Side-chain swaps in a nanobody against ribosomal protein uL13

The nanobody covered a largely basic surface of the large ribosomal subunit protein uL13 from Francisella tularensis subsp. holarctica. There, helices rich in arginine and lysine lay beside a histidine-bearing strand and its adjoining loop. All structures and binding outcomes described here were computed, and none came from an assay.

Target sequence: MKTFTAKPSNIKREWLLIDATDKTLGRLATEVAMILRGKNKPEYTPHMDTGDYVVIVNAEKVAVTGNKRKAKTYYHHTGYIGGIKSVSFEKLIATHPERAIEKAVRGMLPRTPLGRTMFKKLKVYAGEAHPHTAQQPKAHNI

Starting nanobody: DVQLVESGGGLVQPGGSLRLSCAASGFIFGLEEMGWFRQAPGKEREFIGAILWDDDEPFYAVSEWGRFTISRDNSKNTLYLQMNSLRPEDTAVYYCAATTRFYAEEAEAYDYWGQGTLVTVSS

Residues were numbered sequentially along each chain, not by an antibody scheme. In the starting model, the binder's first two recognition loops, CDR1 and CDR2, met the target strand around His76, while binder Glu32 and Asp54 paired with target Lys103 and Arg106, respectively. The third loop, CDR3, lay against the helices. Each mutant was built on the baseline, the best design up to that point, and compared with it. All swaps were in the binder.

Mutant 1. Predicted binding by the Trp53Thr, Thr100Gly and Tyr103Glu variant resembled that of the baseline, which was kept. Binder Trp53 had rested on target His76 and His77, Thr100 had grazed target Arg99, and Tyr103 had lain against target Arg116 and Phe119. The mutant could not be placed reliably, so its tolerance of losing both aromatic side chains went unexplained.

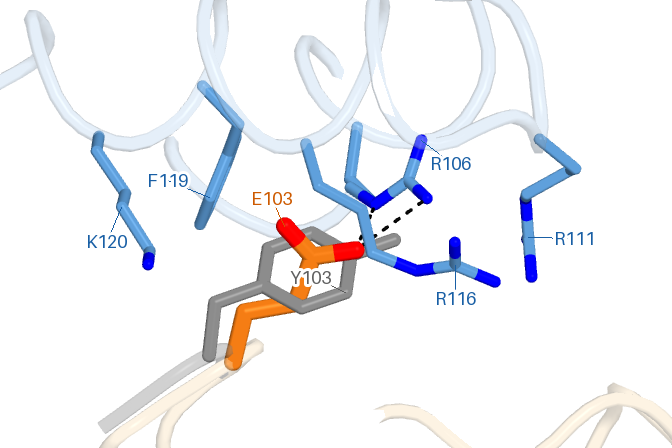
Tyr103Glu is shown near target Arg106, Arg116 and Phe119, with the old side chain gray, the new one orange and target residues blue. Dashes in these pictures mark polar contacts in a single prediction; the text follows the consensus of the predictions, so the two can differ.

Mutant 2. When Trp53Asn and Arg101Asp were applied, computed binding went down, and neither was kept. Binder Arg101 had formed a salt bridge with target Glu102 while sitting near the like-charged target Arg99. Aspartate might have suited that arginine but repelled the glutamate. Without a dependable pose, this possibility could not be separated from the removal of binder Trp53 from the target histidines.

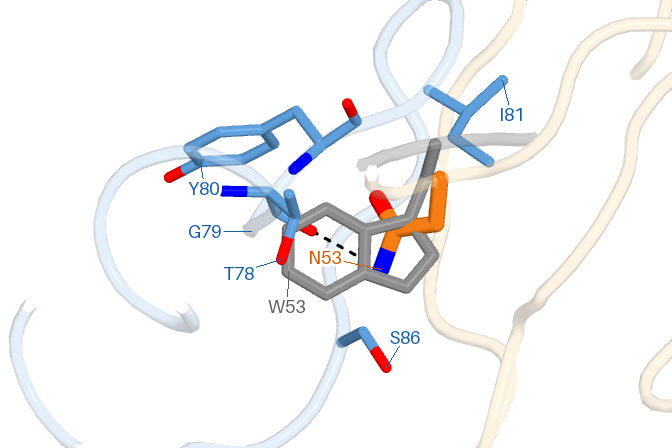
Trp53Asn is shown near target Thr78, Tyr80 and Ile81, with the old binder laid onto the new pose.

Mutant 3. The sequence containing Glu33Gln, Trp53Asn and Glu108Asp was predicted to bind about as tightly as the baseline and was set aside. Binder positions 33 and 108 made no lasting contact before or after. In a shifted pose, binder Asn53 lay against target His77 and formed a backbone hydrogen bond with it, suggesting that a small polar residue could stand in for tryptophan beside this strand.

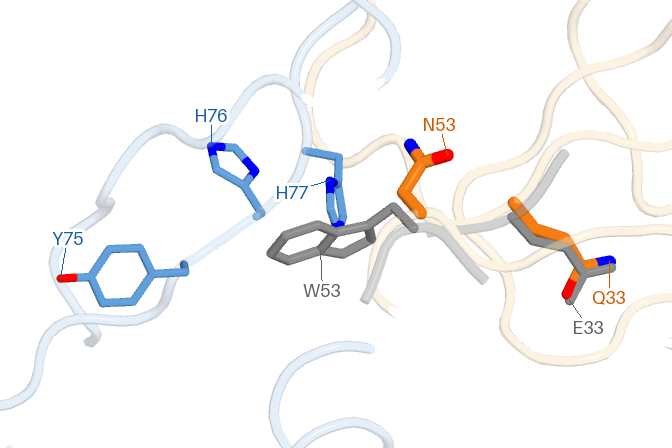
Trp53Asn and Glu33Gln are shown with target Tyr75, His76 and His77.

Mutant 4. With Leu31Ile and Tyr103Trp in the binder, predicted affinity rose, and this mutant became the baseline. Binder Trp103 kept the tyrosine's contacts with target Arg116 and Phe119 and also reached target Arg106, Leu109 and Arg111. Its broader ring plausibly suited a patch where arginines offered both nonpolar stems and charged tips that can stack on aromatic rings. Binder Ile31 only brushed target His77, whereas leucine had packed against target Thr78. Elsewhere, binder Asp54 and Asp55 gained salt bridges to target Lys103 and Arg111, respectively, and binder Tyr60 gained a backbone hydrogen bond to target Arg116. Neither swap was tested alone.

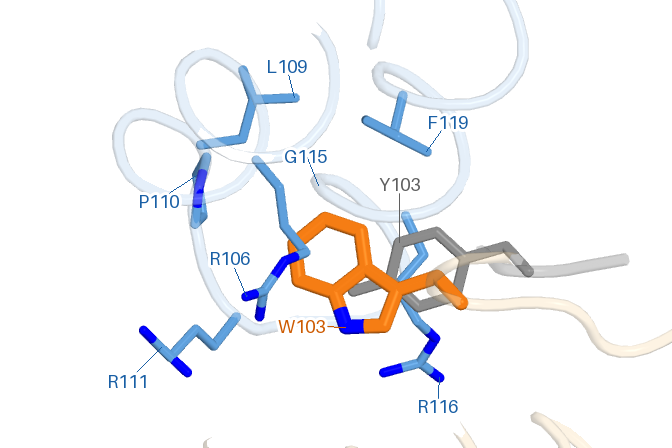
Tyr103Trp is shown with target Arg106, Leu109, Arg111, Arg116 and Phe119.

Mutant 5. After Ile28Thr, Phe59Trp and Glu106Gln, modelled affinity was lower, and the baseline stood. Binder Ile28 had been marginal to the interface, but Phe59 had rested on target Arg116 and Glu106 had paired with target Lys120. Removing that negative charge or enlarging the ring could have been costly, although no trustworthy pose emerged to support either idea.

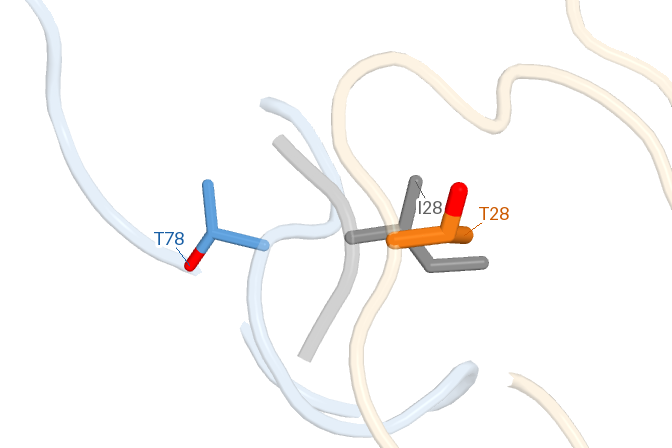
Ile28Thr is shown with target Thr78.

Mutant 6. Computed binding by the Trp53Leu and Trp103Tyr variant was close to that of the baseline, which remained in place. Binder Leu53 gave up the tryptophan's packing on target Tyr75, His76 and His77. Binder Tyr103 held target Arg106, Arg116 and Phe119 but no longer reached Leu109 or Arg111. The pose moved, and new contacts, including binder Phe29 against target Ser88 and Lys91, may have compensated.

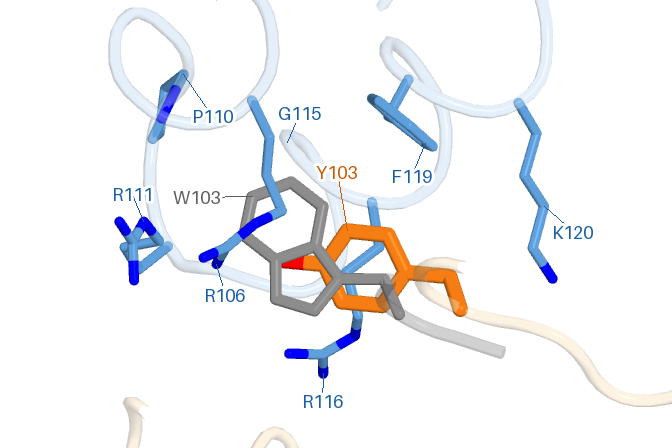
Trp103Tyr is shown with target Arg106, Arg111, Arg116 and Phe119.

Mutant 7. When Ile31Leu, Trp53Glu and Trp103Tyr were applied, predicted binding stayed roughly flat, and the swaps were dropped. Binder Leu31 and Glu53 only skimmed the target strand, and Tyr103 again covered less than tryptophan had. In the shifted pose, binder Ser25 and Gly26 formed backbone-to-backbone hydrogen bonds with target Thr78, possibly offsetting the lost side-chain packing.

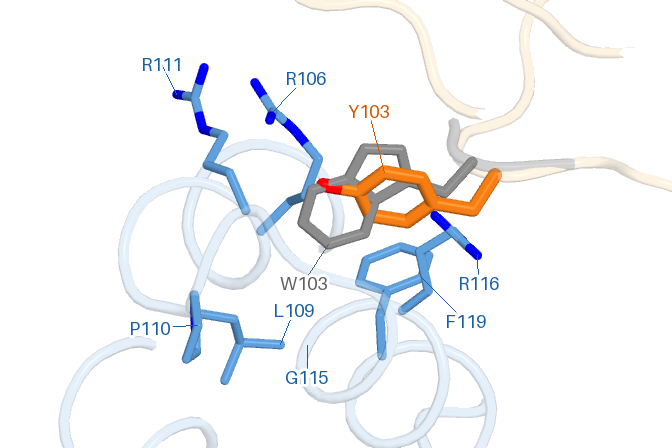
Trp103Tyr is shown with target Arg106, Leu109, Arg116 and Phe119.

Mutant 8. The sequence containing Ile31Leu, Trp103Tyr and Ala109Glu bound with little change in predicted tightness and was not adopted. Binder Leu31 settled against target His77 and Thr78, Tyr103 retained target Arg106, Arg116 and Phe119, and Glu109, like the alanine before it, found no stable partner. Tyrosine thus appeared a workable alternative to tryptophan in several combinations, despite its smaller footprint.

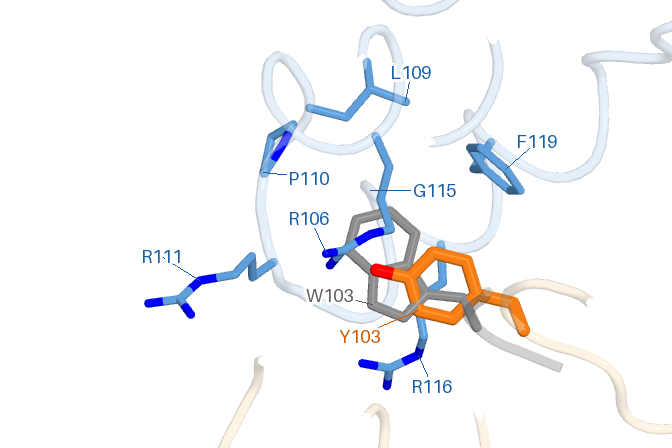
Trp103Tyr is shown beside target Arg106, Pro110, Arg116 and Phe119.

Mutant 9. With Trp53Leu, Glu57Arg and Trp103Tyr in the binder, expected affinity held about level, leaving the baseline unchanged. Binder Leu53 made only glancing contact with the target strand, Arg57 just reached target Arg111, and Tyr103 was confined to target Arg116 and Phe119. As the pose shifted, binder Asp54 and Asp55 lost their bridges to target Lys103 and Arg111. New packing of binder Phe27 and Ile28 on target Ile84 may have balanced those losses.

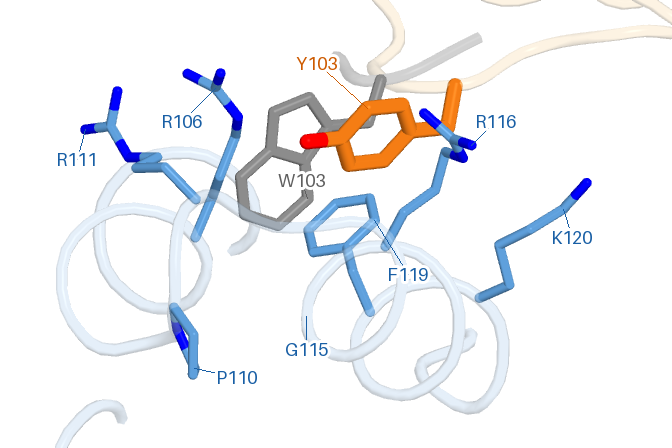
Trp103Tyr is shown with target Arg106, Arg116, Phe119 and Lys120.

Mutant 10. After Glu57Arg, Thr99Ser and Ala109Glu, predicted affinity was slightly higher, and all three swaps entered the baseline. In an altered pose, binder Glu109 took over from Glu106 as the partner of target Lys120, to which binder Trp103 also gained a backbone hydrogen bond. Binder Arg57 lay against target Arg111, whereas glutamate had made no persistent contact. Arginines can stack despite their like charges, though repulsion may have limited any benefit. Binder position 99 had no steady partner in either form.

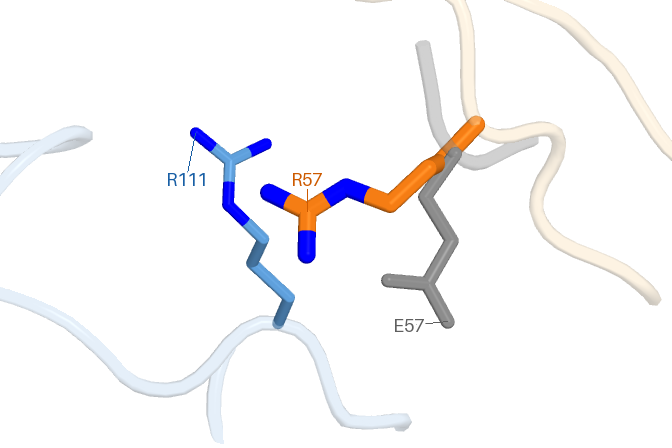
Glu57Arg is shown with target Arg111.

Mutant 11. Modelled binding by the Phe29Asp, Trp53Asn and Ser99Thr variant surpassed that of the baseline, which it replaced. Binder Asn53 touched target His76 and His77, where the tryptophan had by then rested on His76 alone. Binder Asp29 lost the phenylalanine's contact with target His96, and the restored Thr99 remained unengaged. These small changes did not clearly explain the gain. Trp53Asn had also appeared in mutants 2 and 3 without an improvement, so any benefit probably depended on context.

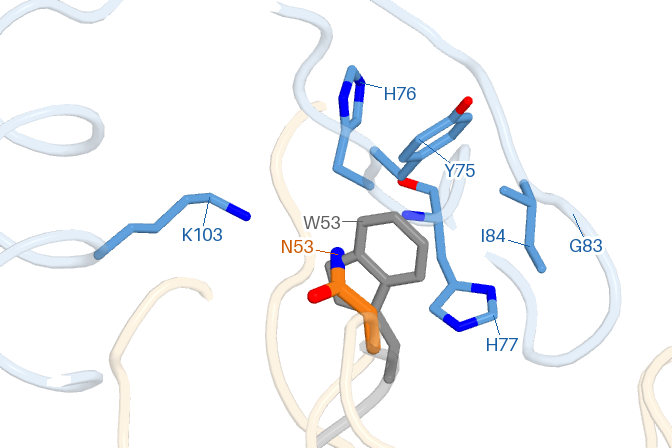
Trp53Asn is shown with target Tyr75, His76, His77 and Lys103.

Mutant 12. When Ile28Thr, Arg57Glu and Trp103Pro were applied, predicted binding went down sharply, and the mutant was discarded. No reliable pose was obtained. Proline has neither a broad aromatic face nor a backbone amide hydrogen, and it could have distorted CDR3 while vacating the patch around target Arg106, Arg116 and Phe119. Removing binder Arg57 from target Arg111, or Ile28 from its light contact with target Thr78, may also have contributed.

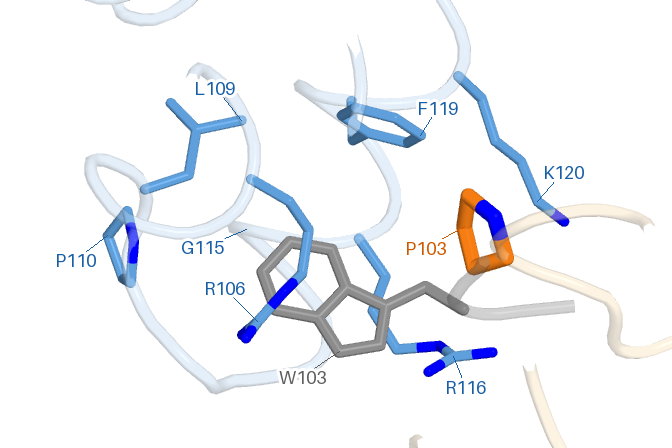
Trp103Pro is shown with target Arg106, Leu109, Arg116 and Phe119.

Mutant 13. The sequence containing Asp55Met, Pro58Gln and Phe59Gln was predicted to bind far more loosely and was rejected. Binder Asp55 had formed a salt bridge with target Arg111, Pro58 had grazed the same residue, and Phe59 had lain on target Arg116. The mutant's placement was uncertain, but taking both an acid and an aromatic ring away from these arginines was a plausible cause.

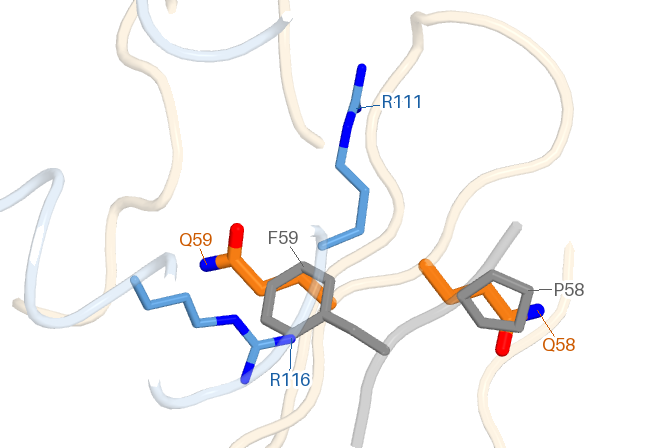
Phe59Gln and Pro58Gln are shown with target Arg111 and Arg116.

Mutant 14. With Ile28Tyr, Met34Leu and Arg57Asp in the binder, computed affinity held roughly steady, and the baseline was retained. Binder Asp57 formed a salt bridge with target Arg111 in place of the arginine's packing and backbone hydrogen bond, suggesting that either charge could be accommodated. The pose shifted, bringing binder Leu34 onto target Ile81, while binder Tyr28 had no regular contact.

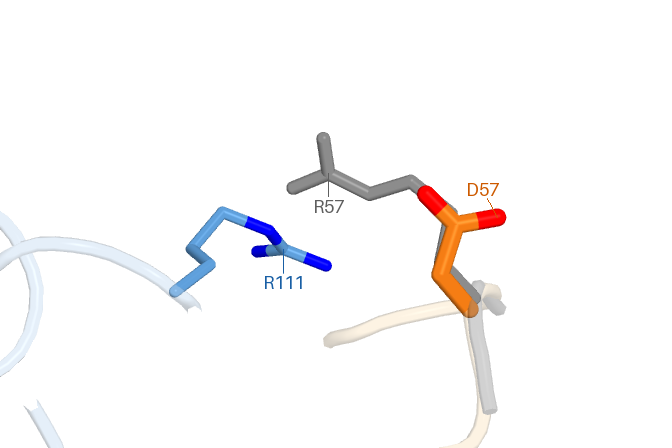
Arg57Asp is shown with target Arg111.

Mutant 15. After Ile28Ser, Phe59Glu and Trp103Tyr, predicted affinity was much lower, and none was carried forward. Despite its complementary charge, binder Glu59 scarcely reached target Arg116, on which the phenylalanine had rested. Binder Ser28 and Tyr103 formed hydrogen bonds with the backbone of target Lys85 and with target Arg106, respectively, but the rearranged pose lost the bridge from binder Asp54 to target Lys103. Because Tyr103 had been tolerated on an earlier baseline, the missing ring at position 59 was a likelier cause, though not an isolated one.

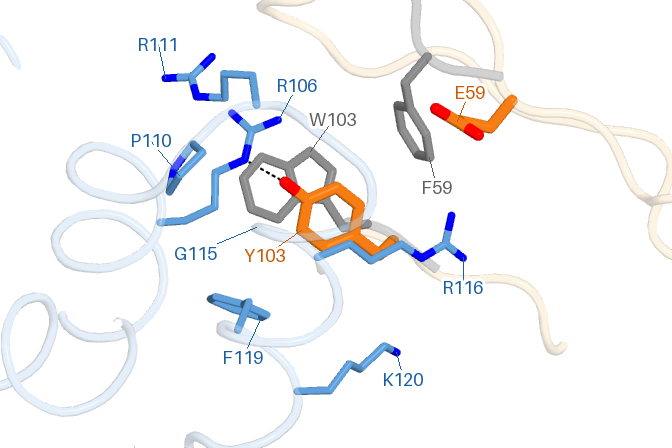
Trp103Tyr and Phe59Glu are shown with target Arg106, Arg111, Arg116 and Phe119.

Mutant 16. When Ile28Thr, Phe59Asp and Phe102Arg were applied, modelled binding fell steeply, and the baseline stood. Binder Phe102 had nestled among target Glu102, Lys103, Arg106 and Phe119. Arginine there would have brought positive charge to an already basic site, while binder Asp59 offered no ring to target Arg116. Both explanations remained tentative because the model gave no credible placement.

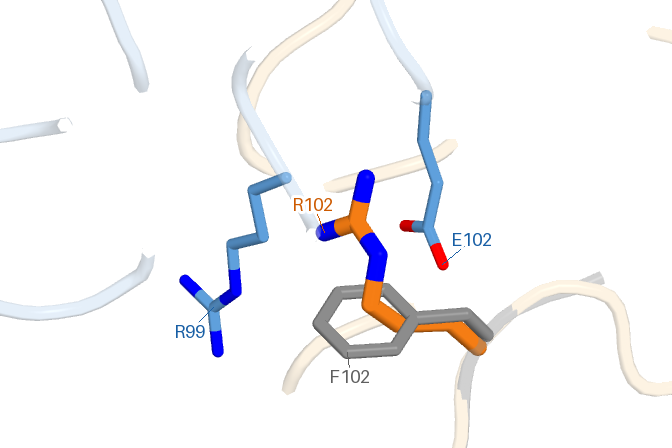
Phe102Arg is shown near target Arg99 and Glu102, with the old binder laid onto the new pose.

Mutant 17. Predicted binding by the Gly30Trp, Phe59Gln and Phe102Asn variant trailed far behind that of the baseline, which was kept. In a shifted pose, binder Trp30 added packing on target Val87, Lys91, Leu92 and His96, while binder Gln59 and Asn102 hydrogen-bonded to target Arg116 and Arg106, respectively. However, Asn102 lacked the phenylalanine's contacts with target Glu102 and Lys103, and binder Tyr60 and Val62 lost their hold on target Arg116 and Pro113. The new contacts apparently could not make up for the lost rings.

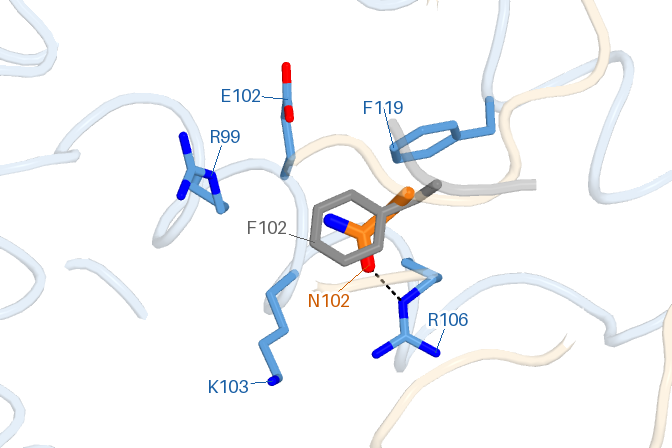
Phe102Asn is shown with target Glu102, Lys103, Arg106 and Phe119.

Mutant 18. The sequence containing Ile28Asn, Arg57Trp and Phe102Glu was computed to bind more loosely and was not kept. Binder Glu102 formed salt bridges with target Lys103 and Arg106 but lost the ring's contact with target Glu102. Binder Trp57 still lay on target Arg111, Asn28 was unengaged, and the shifted pose separated binder Trp103 from target Arg111. The cost of stripping water from a glutamate, close to a target acid, may have outweighed the new charge pairing.

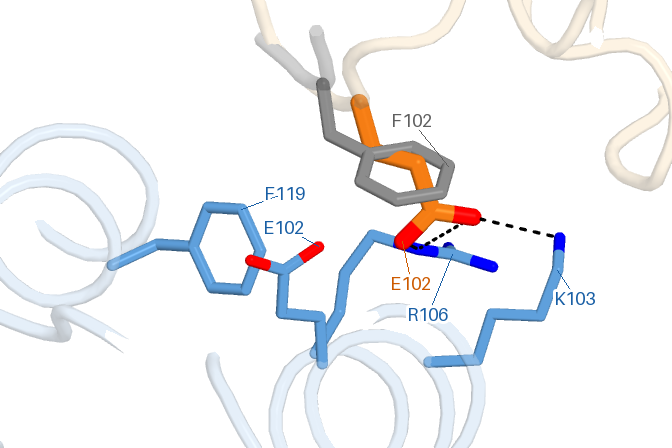
Phe102Glu is shown with target Glu102, Lys103, Arg106 and Phe119.

The best design overall was mutant 11, which differed from the start by Phe29Asp, Leu31Ile, Trp53Asn, Glu57Arg, Tyr103Trp and Ala109Glu. It was predicted to bind far better than the starting nanobody, and its interface was modelled with moderate confidence.

Final nanobody: DVQLVESGGGLVQPGGSLRLSCAASGFIDGIEEMGWFRQAPGKEREFIGAILNDDDRPFYAVSEWGRFTISRDNSKNTLYLQMNSLRPEDTAVYYCAATTRFWAEEAEEYDYWGQGTLVTVSS

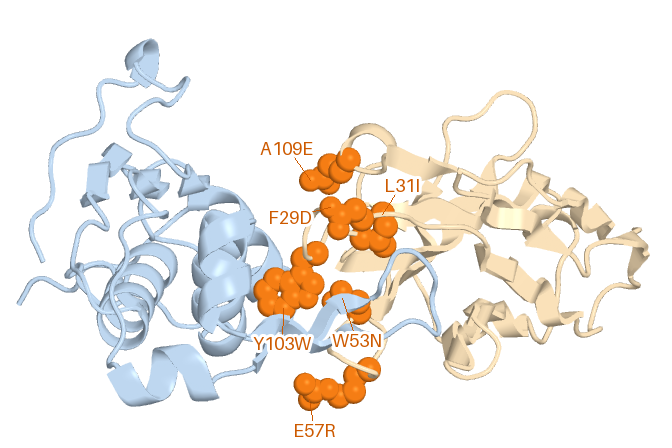
The whole final complex is shown with the target pale blue, the binder pale orange and the side chains that differ from the start as orange spheres.

The predictions favored aromatic side chains laid against the target's basic helices, with acids around them. Binder Phe59 on target Arg116, Phe102 among target Lys103, Arg106 and Phe119, and Trp103 across the neighboring patch appeared to carry the interface, with tyrosine often tolerated at position 103. Around this core, binder Glu32, Asp54, Asp55, Glu105 and Glu109 paired with target arginines and lysines. Binder position 53 accepted varied side chains, with asparagine in the best design, and position 57 accepted either charge.

The predictions disfavored proline at binder position 103 and every tested replacement of Phe59 or Phe102, even those that added hydrogen bonds or salt bridges. Mutants that removed a salt-bridging acid or carried Ile28Thr also fared worse. Because swaps always came in groups, these preferences remained inferences, but together they favored keeping the central rings and placing complementary charges beside them.